Student: The target is the YbjN domain-containing protein from Chlamydia: MTTWTLNHNNLTKFLTHAQLEPSLERESGLIYITVPAGEHELPLFFVIRNEGEVLQLVCYFPYQIQQNQRDTTARLLHLVNRDIDIPGFGMDEEQNIIFYRLVIPCLKGEINEDLLRVYIDTIKLICDSFFHAIGLISTGNMDLDELKKQAKLENNQSDQLEP

The starting nanobody, numbered sequentially rather than by an antibody scheme, is: QVQLVETGGGLVQPGGSLRLSCTASGFFLRFFYMYWVRQAPGKGLEWLSEIRRFNGKTSYADSVKGRFTISRDNAKNTLYLQMNSLQPDDTAVYFCAKATRRAGKNPGALDYWGQGTQVTVSS

Modelled complex:
Amino acid sequence: MTTWTLNHNNLTKFLTHAQLEPSLERESGLIYITVPAGEHELPLFFVIRNEGEVLQLVCYFPYQIQQNQRDTTARLLHLVNRDIDIPGFGMDEEQNIIFYRLVIPCLKGEINEDLLRVYIDTIKLICDSFFHAIGLISTGNMDLDELKKQAKLENNQSDQLEP
Amino acid sequence: QVQLVETGGGLVQPGGSLRLSCTASGFFLRFFYMYWVRQAPGKGLEWLSEIRRFNGKTSYADSVKGRFTISRDNAKNTLYLQMNSLQPDDTAVYFCAKATRRAGKNPGALDYWGQGTQVTVSS
Repeated sequence: MTTWTLNHNNLTKFLTHAQLEPSLERESGLIYITVPAGEHELPLFFVIRNEGEVLQLVCYFPYQIQQNQRDTTARLLHLVNRDIDIPGFGMDEEQNIIFYRLVIPCLKGEINEDLLRVYIDTIKLICDSFFHAIGLISTGNMDLDELKKQAKLENNQSDQLEP
Repeated sequence: QVQLVETGGGLVQPGGSLRLSCTASGFFLRFFYMYWVRQAPGKGLEWLSEIRRFNGKTSYADSVKGRFTISRDNAKNTLYLQMNSLQPDDTAVYFCAKATRRAGKNPGALDYWGQGTQVTVSS
């Protein structure tokens, strides 16, 4: 079990050795990697806070939330957050952007490498799993009731294997 | 609801300058590789410039390097092409375009195109 001091150098070293190809965003200077979701790649940012006592992971979605879809999108994200083991999704209503955010407390400014790897993999899975639904709702290409009907129809077609 | 709208074209004398703008709606520019491409009358498409998603690294065709500058303003969701030292052979319709995956110098790999703006360099 490998633990190291959480700082920019060690985080970059870990991400590089894990073959995750870390880089810096020009405007913010933040460390990020890209993660696949649908046909897109999303930025997953690593934000070190409180001198290494907190690591924040934030993955942003490329869709602008349409003005008339803000309430429906918020409701979708609530429902999705109930269904995942490590929530969660949020939205910035001033910038109309959707994100997944995870905050990891790092006792004594140290982080466990294996745990960080699990969180990164979990974020990849969660963001990819909900990318399409979030896109459809936030852009107004499906309403929430229609999305629920589609999900119910797909589950009924596979009912032989489920309760 | 995805749109790219180019503006800023027009008539300019040789040696002059123009700044093209491309405003995006429905998506955030910084998530995509963004391109300027032009098509001169009776010619094929010519790749001019790329700005990469997130890190903002830029690249240019040899024909425009040193004269043209691509940039973006993420707050305005707008892509720019500053064109200096324009010559008659820069006359073309100029398009902005996006790609989810890096298209490189291949205009055929671009996902979505604006309607284009005419630039005419003539005395």

Tutor: All structures and binding outcomes here are a model's predictions, not measurements.

Student: What do the binder mutations F27N and R53Y do?

Tutor: Phe27 grazes target Pro62 and Gln64, while Arg53 forms a salt bridge with target Glu41. This mutant underperforms the starting design in silico, with no reliable pose. Tyrosine's lack of positive charge may contribute.

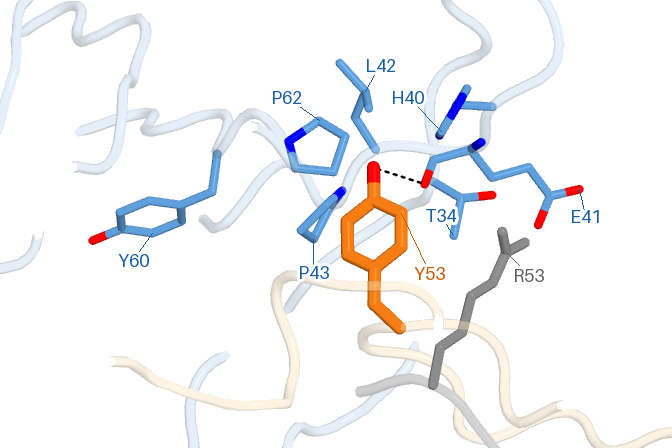
R53Y is shown near target Glu41 and Pro43, with the old side chain gray, the new one orange and target residues blue. In every panel, a dashed line is a polar contact in that particular model; the description keeps to bonds found in a majority of the models.

Student: What about F54M, N55F and R101N?

Tutor: Phe54 rests against target Tyr32, Thr34 and Pro43. Asn55 skims target Ser23, Leu24, Arg26 and Tyr32, and Arg101 brushes target Glu39. The combination underperforms and cannot be placed confidently, perhaps partly because Phe54's flat ring is gone.

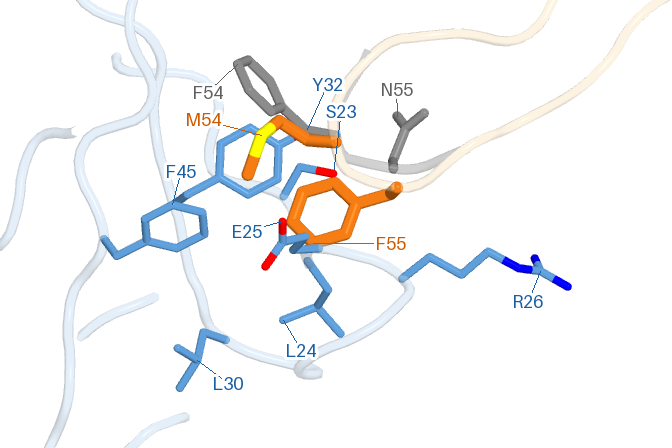
F54M and N55F are overlaid on the earlier pose near target Leu24, Arg26 and Tyr32.

Student: And R53K, N55S and R102K?

Tutor: Arg53 pairs with target Glu41, Asn55 makes only glancing contacts, and Arg102 has no steady partner. This mutant outperforms the start in silico and becomes the parent sequence. Lys53 keeps the salt bridge, and Lys102 stays unengaged. Ser55 lies against target Tyr32, with a backbone hydrogen bond to it and a backbone-to-backbone one with target Arg26.

Elsewhere, binder Arg30, Phe54 and Arg72 gain packing against target Phe45, Glu41 and Glu27, respectively. Binder Phe28 loses its backbone bond to target Pro62, and binder Phe31 and Phe32 lose packing against target Ile97 and His40. Small serine plausibly lets the CDR2 loop settle closer, though no mutation is isolated.

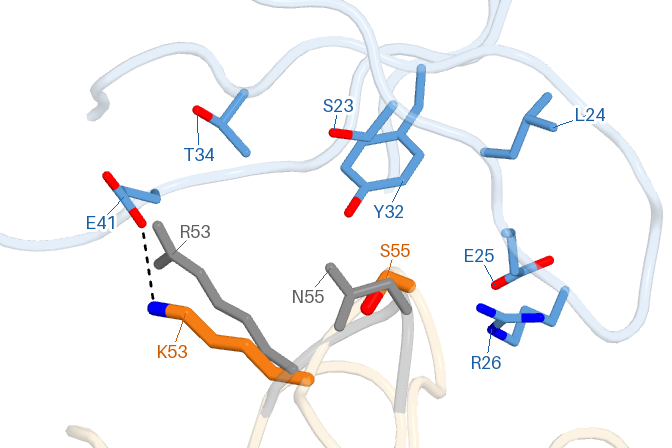
N55S and R53K appear with target Arg26, Tyr32 and Glu41.

Student: From that parent sequence, how do G26H, K53R and S55W fare?

Tutor: Gly26 makes a backbone hydrogen bond to target Gln64, Lys53 pairs with target Glu41, and Ser55 bonds to target Arg26 and Tyr32. The mutant underperforms by a wide margin, and its pose is uncertain. Rings at two small positions may crowd those backbone bonds.

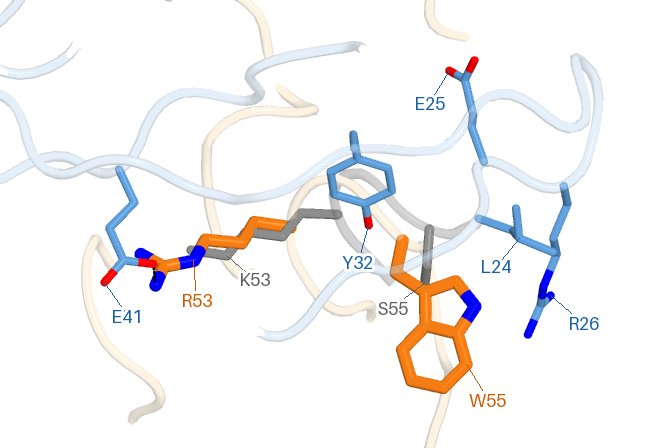
S55W and K53R are drawn with target Arg26, Tyr32 and Glu41.

Student: What does R30S do alone?

Tutor: Arg30, in CDR1, forms a salt bridge with target Glu25 and leans on target Phe45. Serine underperforms in silico and finds no lasting contact. Binder Gly26 and Phe28 gain backbone bonds and Phe32 regains target His40, but Ser55 loses both hydrogen bonds and Arg72 its packing against target Glu27. Arginine's reach and charge seem to help seat the neighboring loop too.

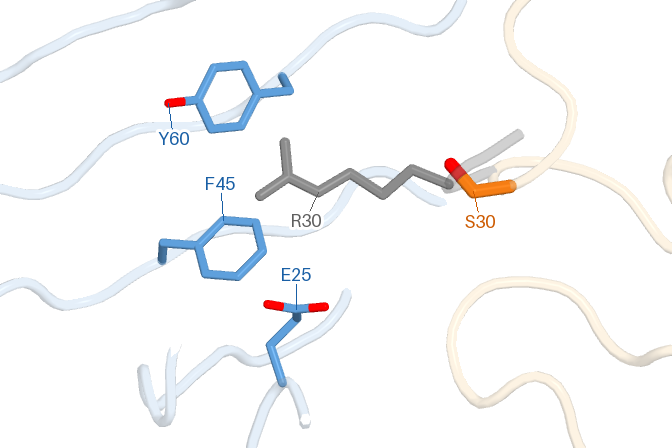
R30S is shown beside target Glu25, Phe45 and Tyr60.

Student: How about F28P, K53R and S55G?

Tutor: Phe28 nestles against target Pro62, Tyr63, Gln64 and Ile97, while Lys53 and Ser55 supply CDR2's salt bridge and hydrogen bonds. This set greatly underperforms, giving no dependable pose. Proline may distort CDR1, and glycine may loosen CDR2.

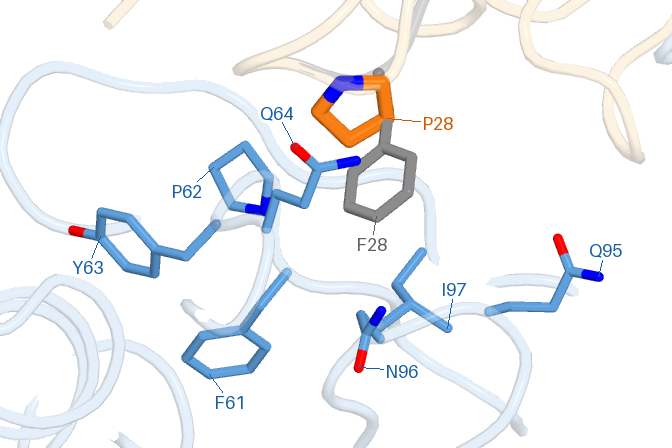
F28P is overlaid on the earlier pose near target Pro62, Tyr63 and Ile97.

Student: And just F28P with S55G?

Tutor: The same Phe28 packing and Ser55 bonds are at stake, with Lys53 retained. Again the mutant underperforms heavily and has no clear placement, so the drop does not require K53R.

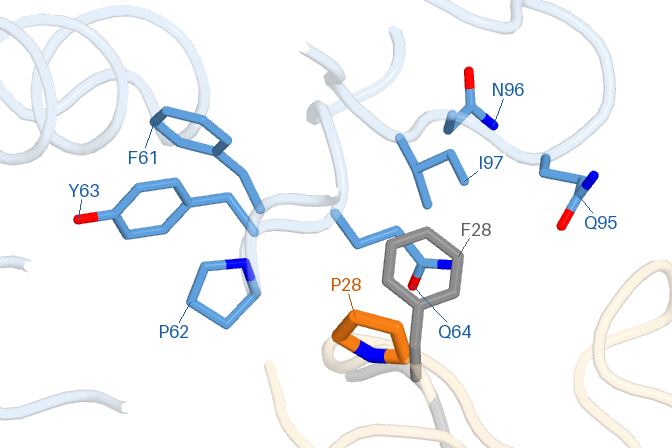
F28P appears with target Pro62, Tyr63, Gln64 and Ile97.

Student: What happens with F27L and F54Y?

Tutor: Phe27 brushes target Gln64, and Phe54 covers target Tyr32, Thr34, Glu41 and Pro43. In silico, the pair underperforms severely. The added hydroxyl might fit poorly, but there is no trustworthy pose, and F27L could also matter.

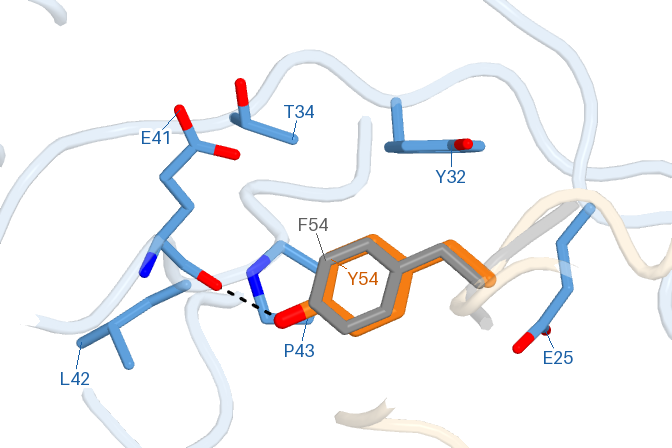
F54Y is drawn among target Tyr32, Thr34, Glu41 and Pro43.

Student: What about R30V?

Tutor: Arg30 engages target Glu25 and Phe45. Valine underperforms sharply, leaving the pose unresolved. Like serine it is short and uncharged, and hydrophobicity apparently cannot compensate.

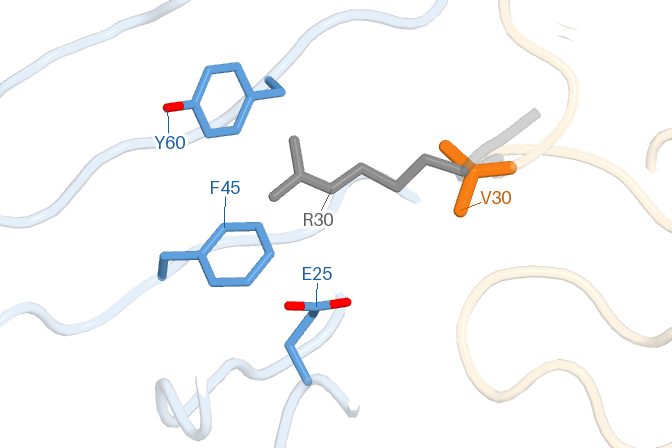
R30V is shown with target Glu25, Phe45 and Tyr60.

Student: And G26S with S55F?

Tutor: Gly26 bonds to target Gln64, and Ser55 to target Arg26 and Tyr32. This mutant greatly underperforms, without a convincing pose. Either larger side chain could obstruct a close backbone approach.

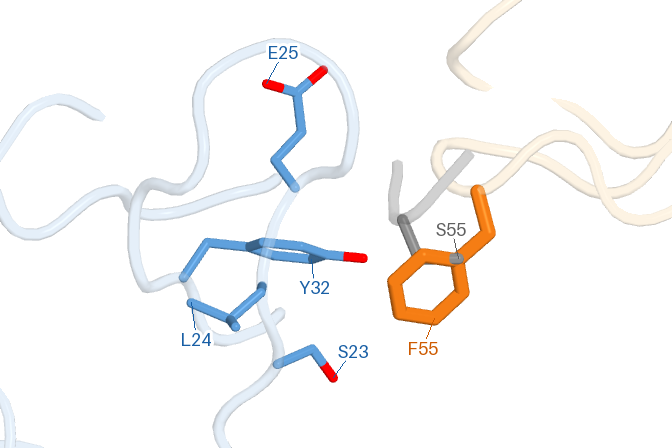
S55F appears near target Leu24, Glu25 and Tyr32.

Student: How do F28P, K53R and S55D do?

Tutor: Phe28 sits on the target's Pro62 patch, Lys53 pairs with its Glu41, and Ser55 bonds to its Arg26 and Tyr32. The trio underperforms by far, and its placement is uncertain. Proline is a recurring suspect, though always accompanied by a mutation at 55.

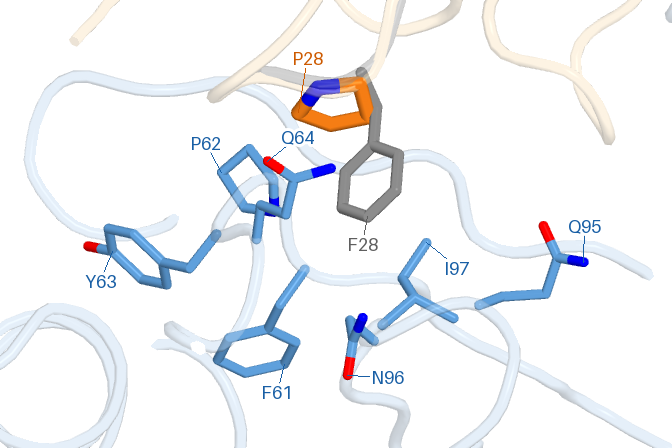
F28P is superimposed on the earlier pose beside target Pro62, Gln64 and Ile97.

Student: What about F28L alone?

Tutor: Phe28 contacts target Pro62, Tyr63, Gln64 and Ile97. Leucine outperforms it in silico and joins the parent sequence. It touches the same residues, so the contacts don't explain the gain, but this patch evidently needs no aromatic ring.

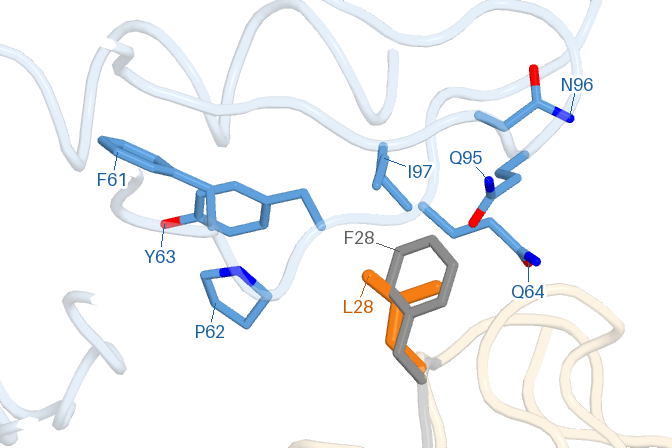
F28L is shown against target Pro62, Tyr63, Gln64 and Ile97.

Student: What follows from G26S, R30E and T58W?

Tutor: Gly26 bonds to target Gln64, Arg30 now meets target Tyr60 as well as Glu25 and Phe45, and Thr58 grazes target Arg26. The mutant underperforms steeply, with no settled pose. Repulsion between binder Glu30 and target Glu25 is one plausible cause.

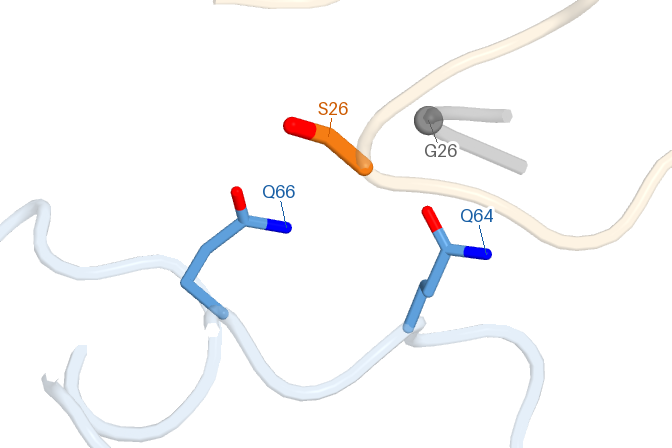
G26S is drawn near target Gln64 and Gln66.

Student: And F31I?

Tutor: Phe31 lies against target Pro43, Tyr60, Phe61 and Pro62. Isoleucine underperforms drastically in silico and yields no reliable pose. This cluster of rings probably suits a flat aromatic side chain better than a shorter, branched one.

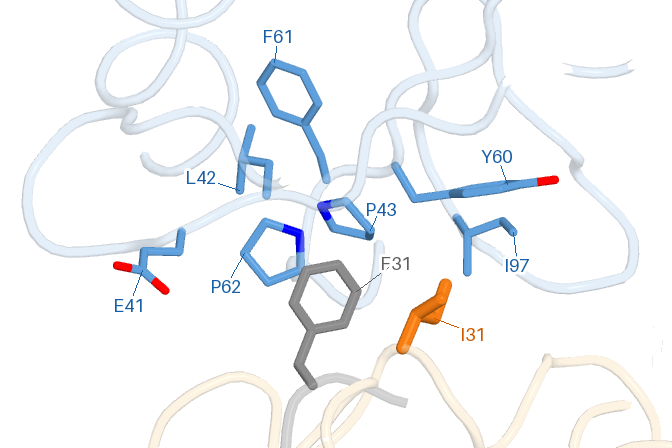
F31I appears among target Pro43, Tyr60, Phe61 and Pro62.

Student: What about F32Y and R52E?

Tutor: Neither Phe32 nor Arg52 touches the target consistently. Together the mutations outperform the parent sequence in silico, and both are carried forward. Binder Tyr32 just reaches target His40, while Glu52 has no steady partner. These contacts don't account for the improvement, and neither mutation can be credited alone.

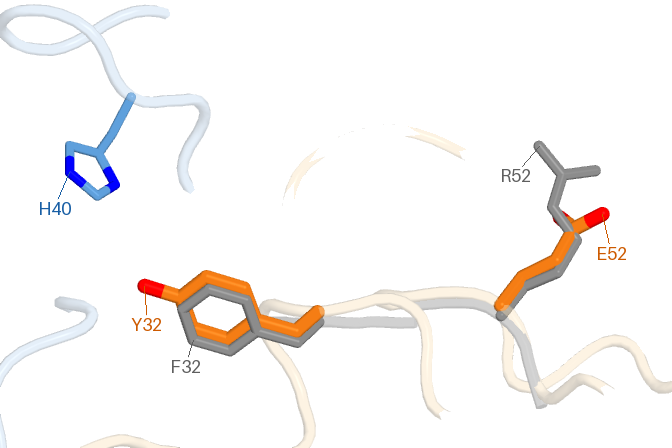
F32Y and R52E are shown with target His40.

Student: How do G26H, S55V and K57F fare?

Tutor: Gly26 and Ser55 make their backbone hydrogen bonds, and Lys57 skims target Arg26. This combination underperforms heavily and cannot be positioned with confidence. Crowding at 26 or 55 may again contribute.

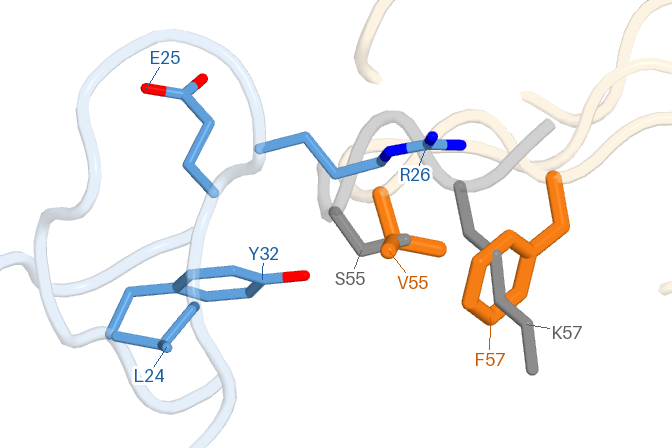
S55V and K57F appear near target Arg26 and Tyr32.

Student: And I51K with S55Y?

Tutor: Ile51 lightly touches target Glu27, while Ser55 bonds to target Arg26 and Tyr32. The mutant underperforms by a large margin, with no dependable pose. Tyrosine may be too bulky, or lysine may disturb a normally inward-facing position.

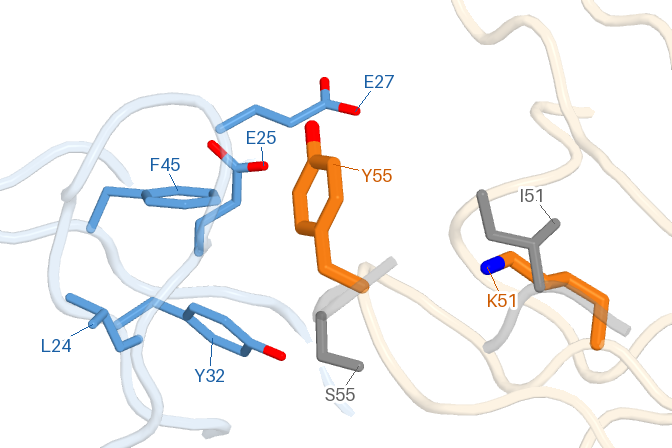
S55Y and I51K are drawn with target Glu25, Glu27 and Tyr32.

Student: Which design comes out best overall?

Tutor: The one carrying F28L, F32Y, R52E, R53K, N55S and R102K. It far outperforms the start in silico, with a moderately confident predicted interface. Its sequence is: QVQLVETGGGLVQPGGSLRLSCTASGFLLRFYYMYWVRQAPGKGLEWLSEIEKFSGKTSYADSVKGRFTISRDNAKNTLYLQMNSLQPDDTAVYFCAKATRKAGKNPGALDYWGQGTQVTVSS

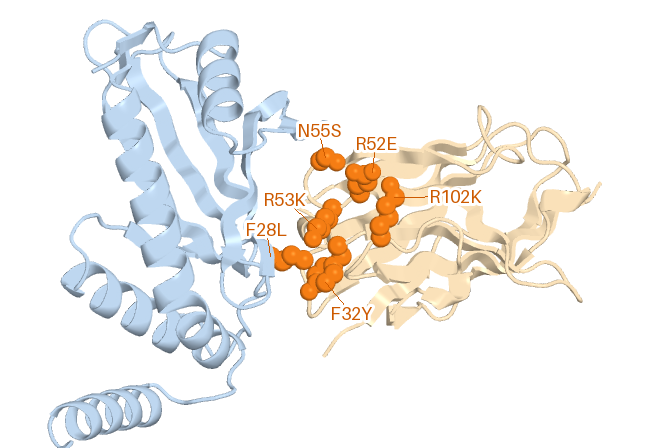
The final complex shows the target in pale blue and the binder in pale orange, with side chains that differ from the start as orange spheres.

Student: So what does this target want from a binder?

Tutor: In CDR1, the predictions favor leucine at 28 against target Pro62, Tyr63, Gln64 and Ile97, a long, positive arginine at 30 for target Glu25 and Phe45, and an aromatic phenylalanine at 31 among target Pro43, Tyr60 and Phe61. Single mutations support all three.

With less direct evidence, they favor glycine at 26 bonding to target Gln64, a positive residue at 53 for target Glu41, phenylalanine at 54 over target Tyr32, Thr34 and Pro43, and a small serine at 55 bonding to target Arg26 and Tyr32. The binder's framework Arg72 adds a modelled salt bridge with target Glu27.

They disfavor short or acidic residues at 30 and isoleucine at 31. Judging only from combined mutations, they also disfavor proline at 28, larger residues at 26, and replacing Ser55 with an aromatic residue, valine, aspartate or glycine.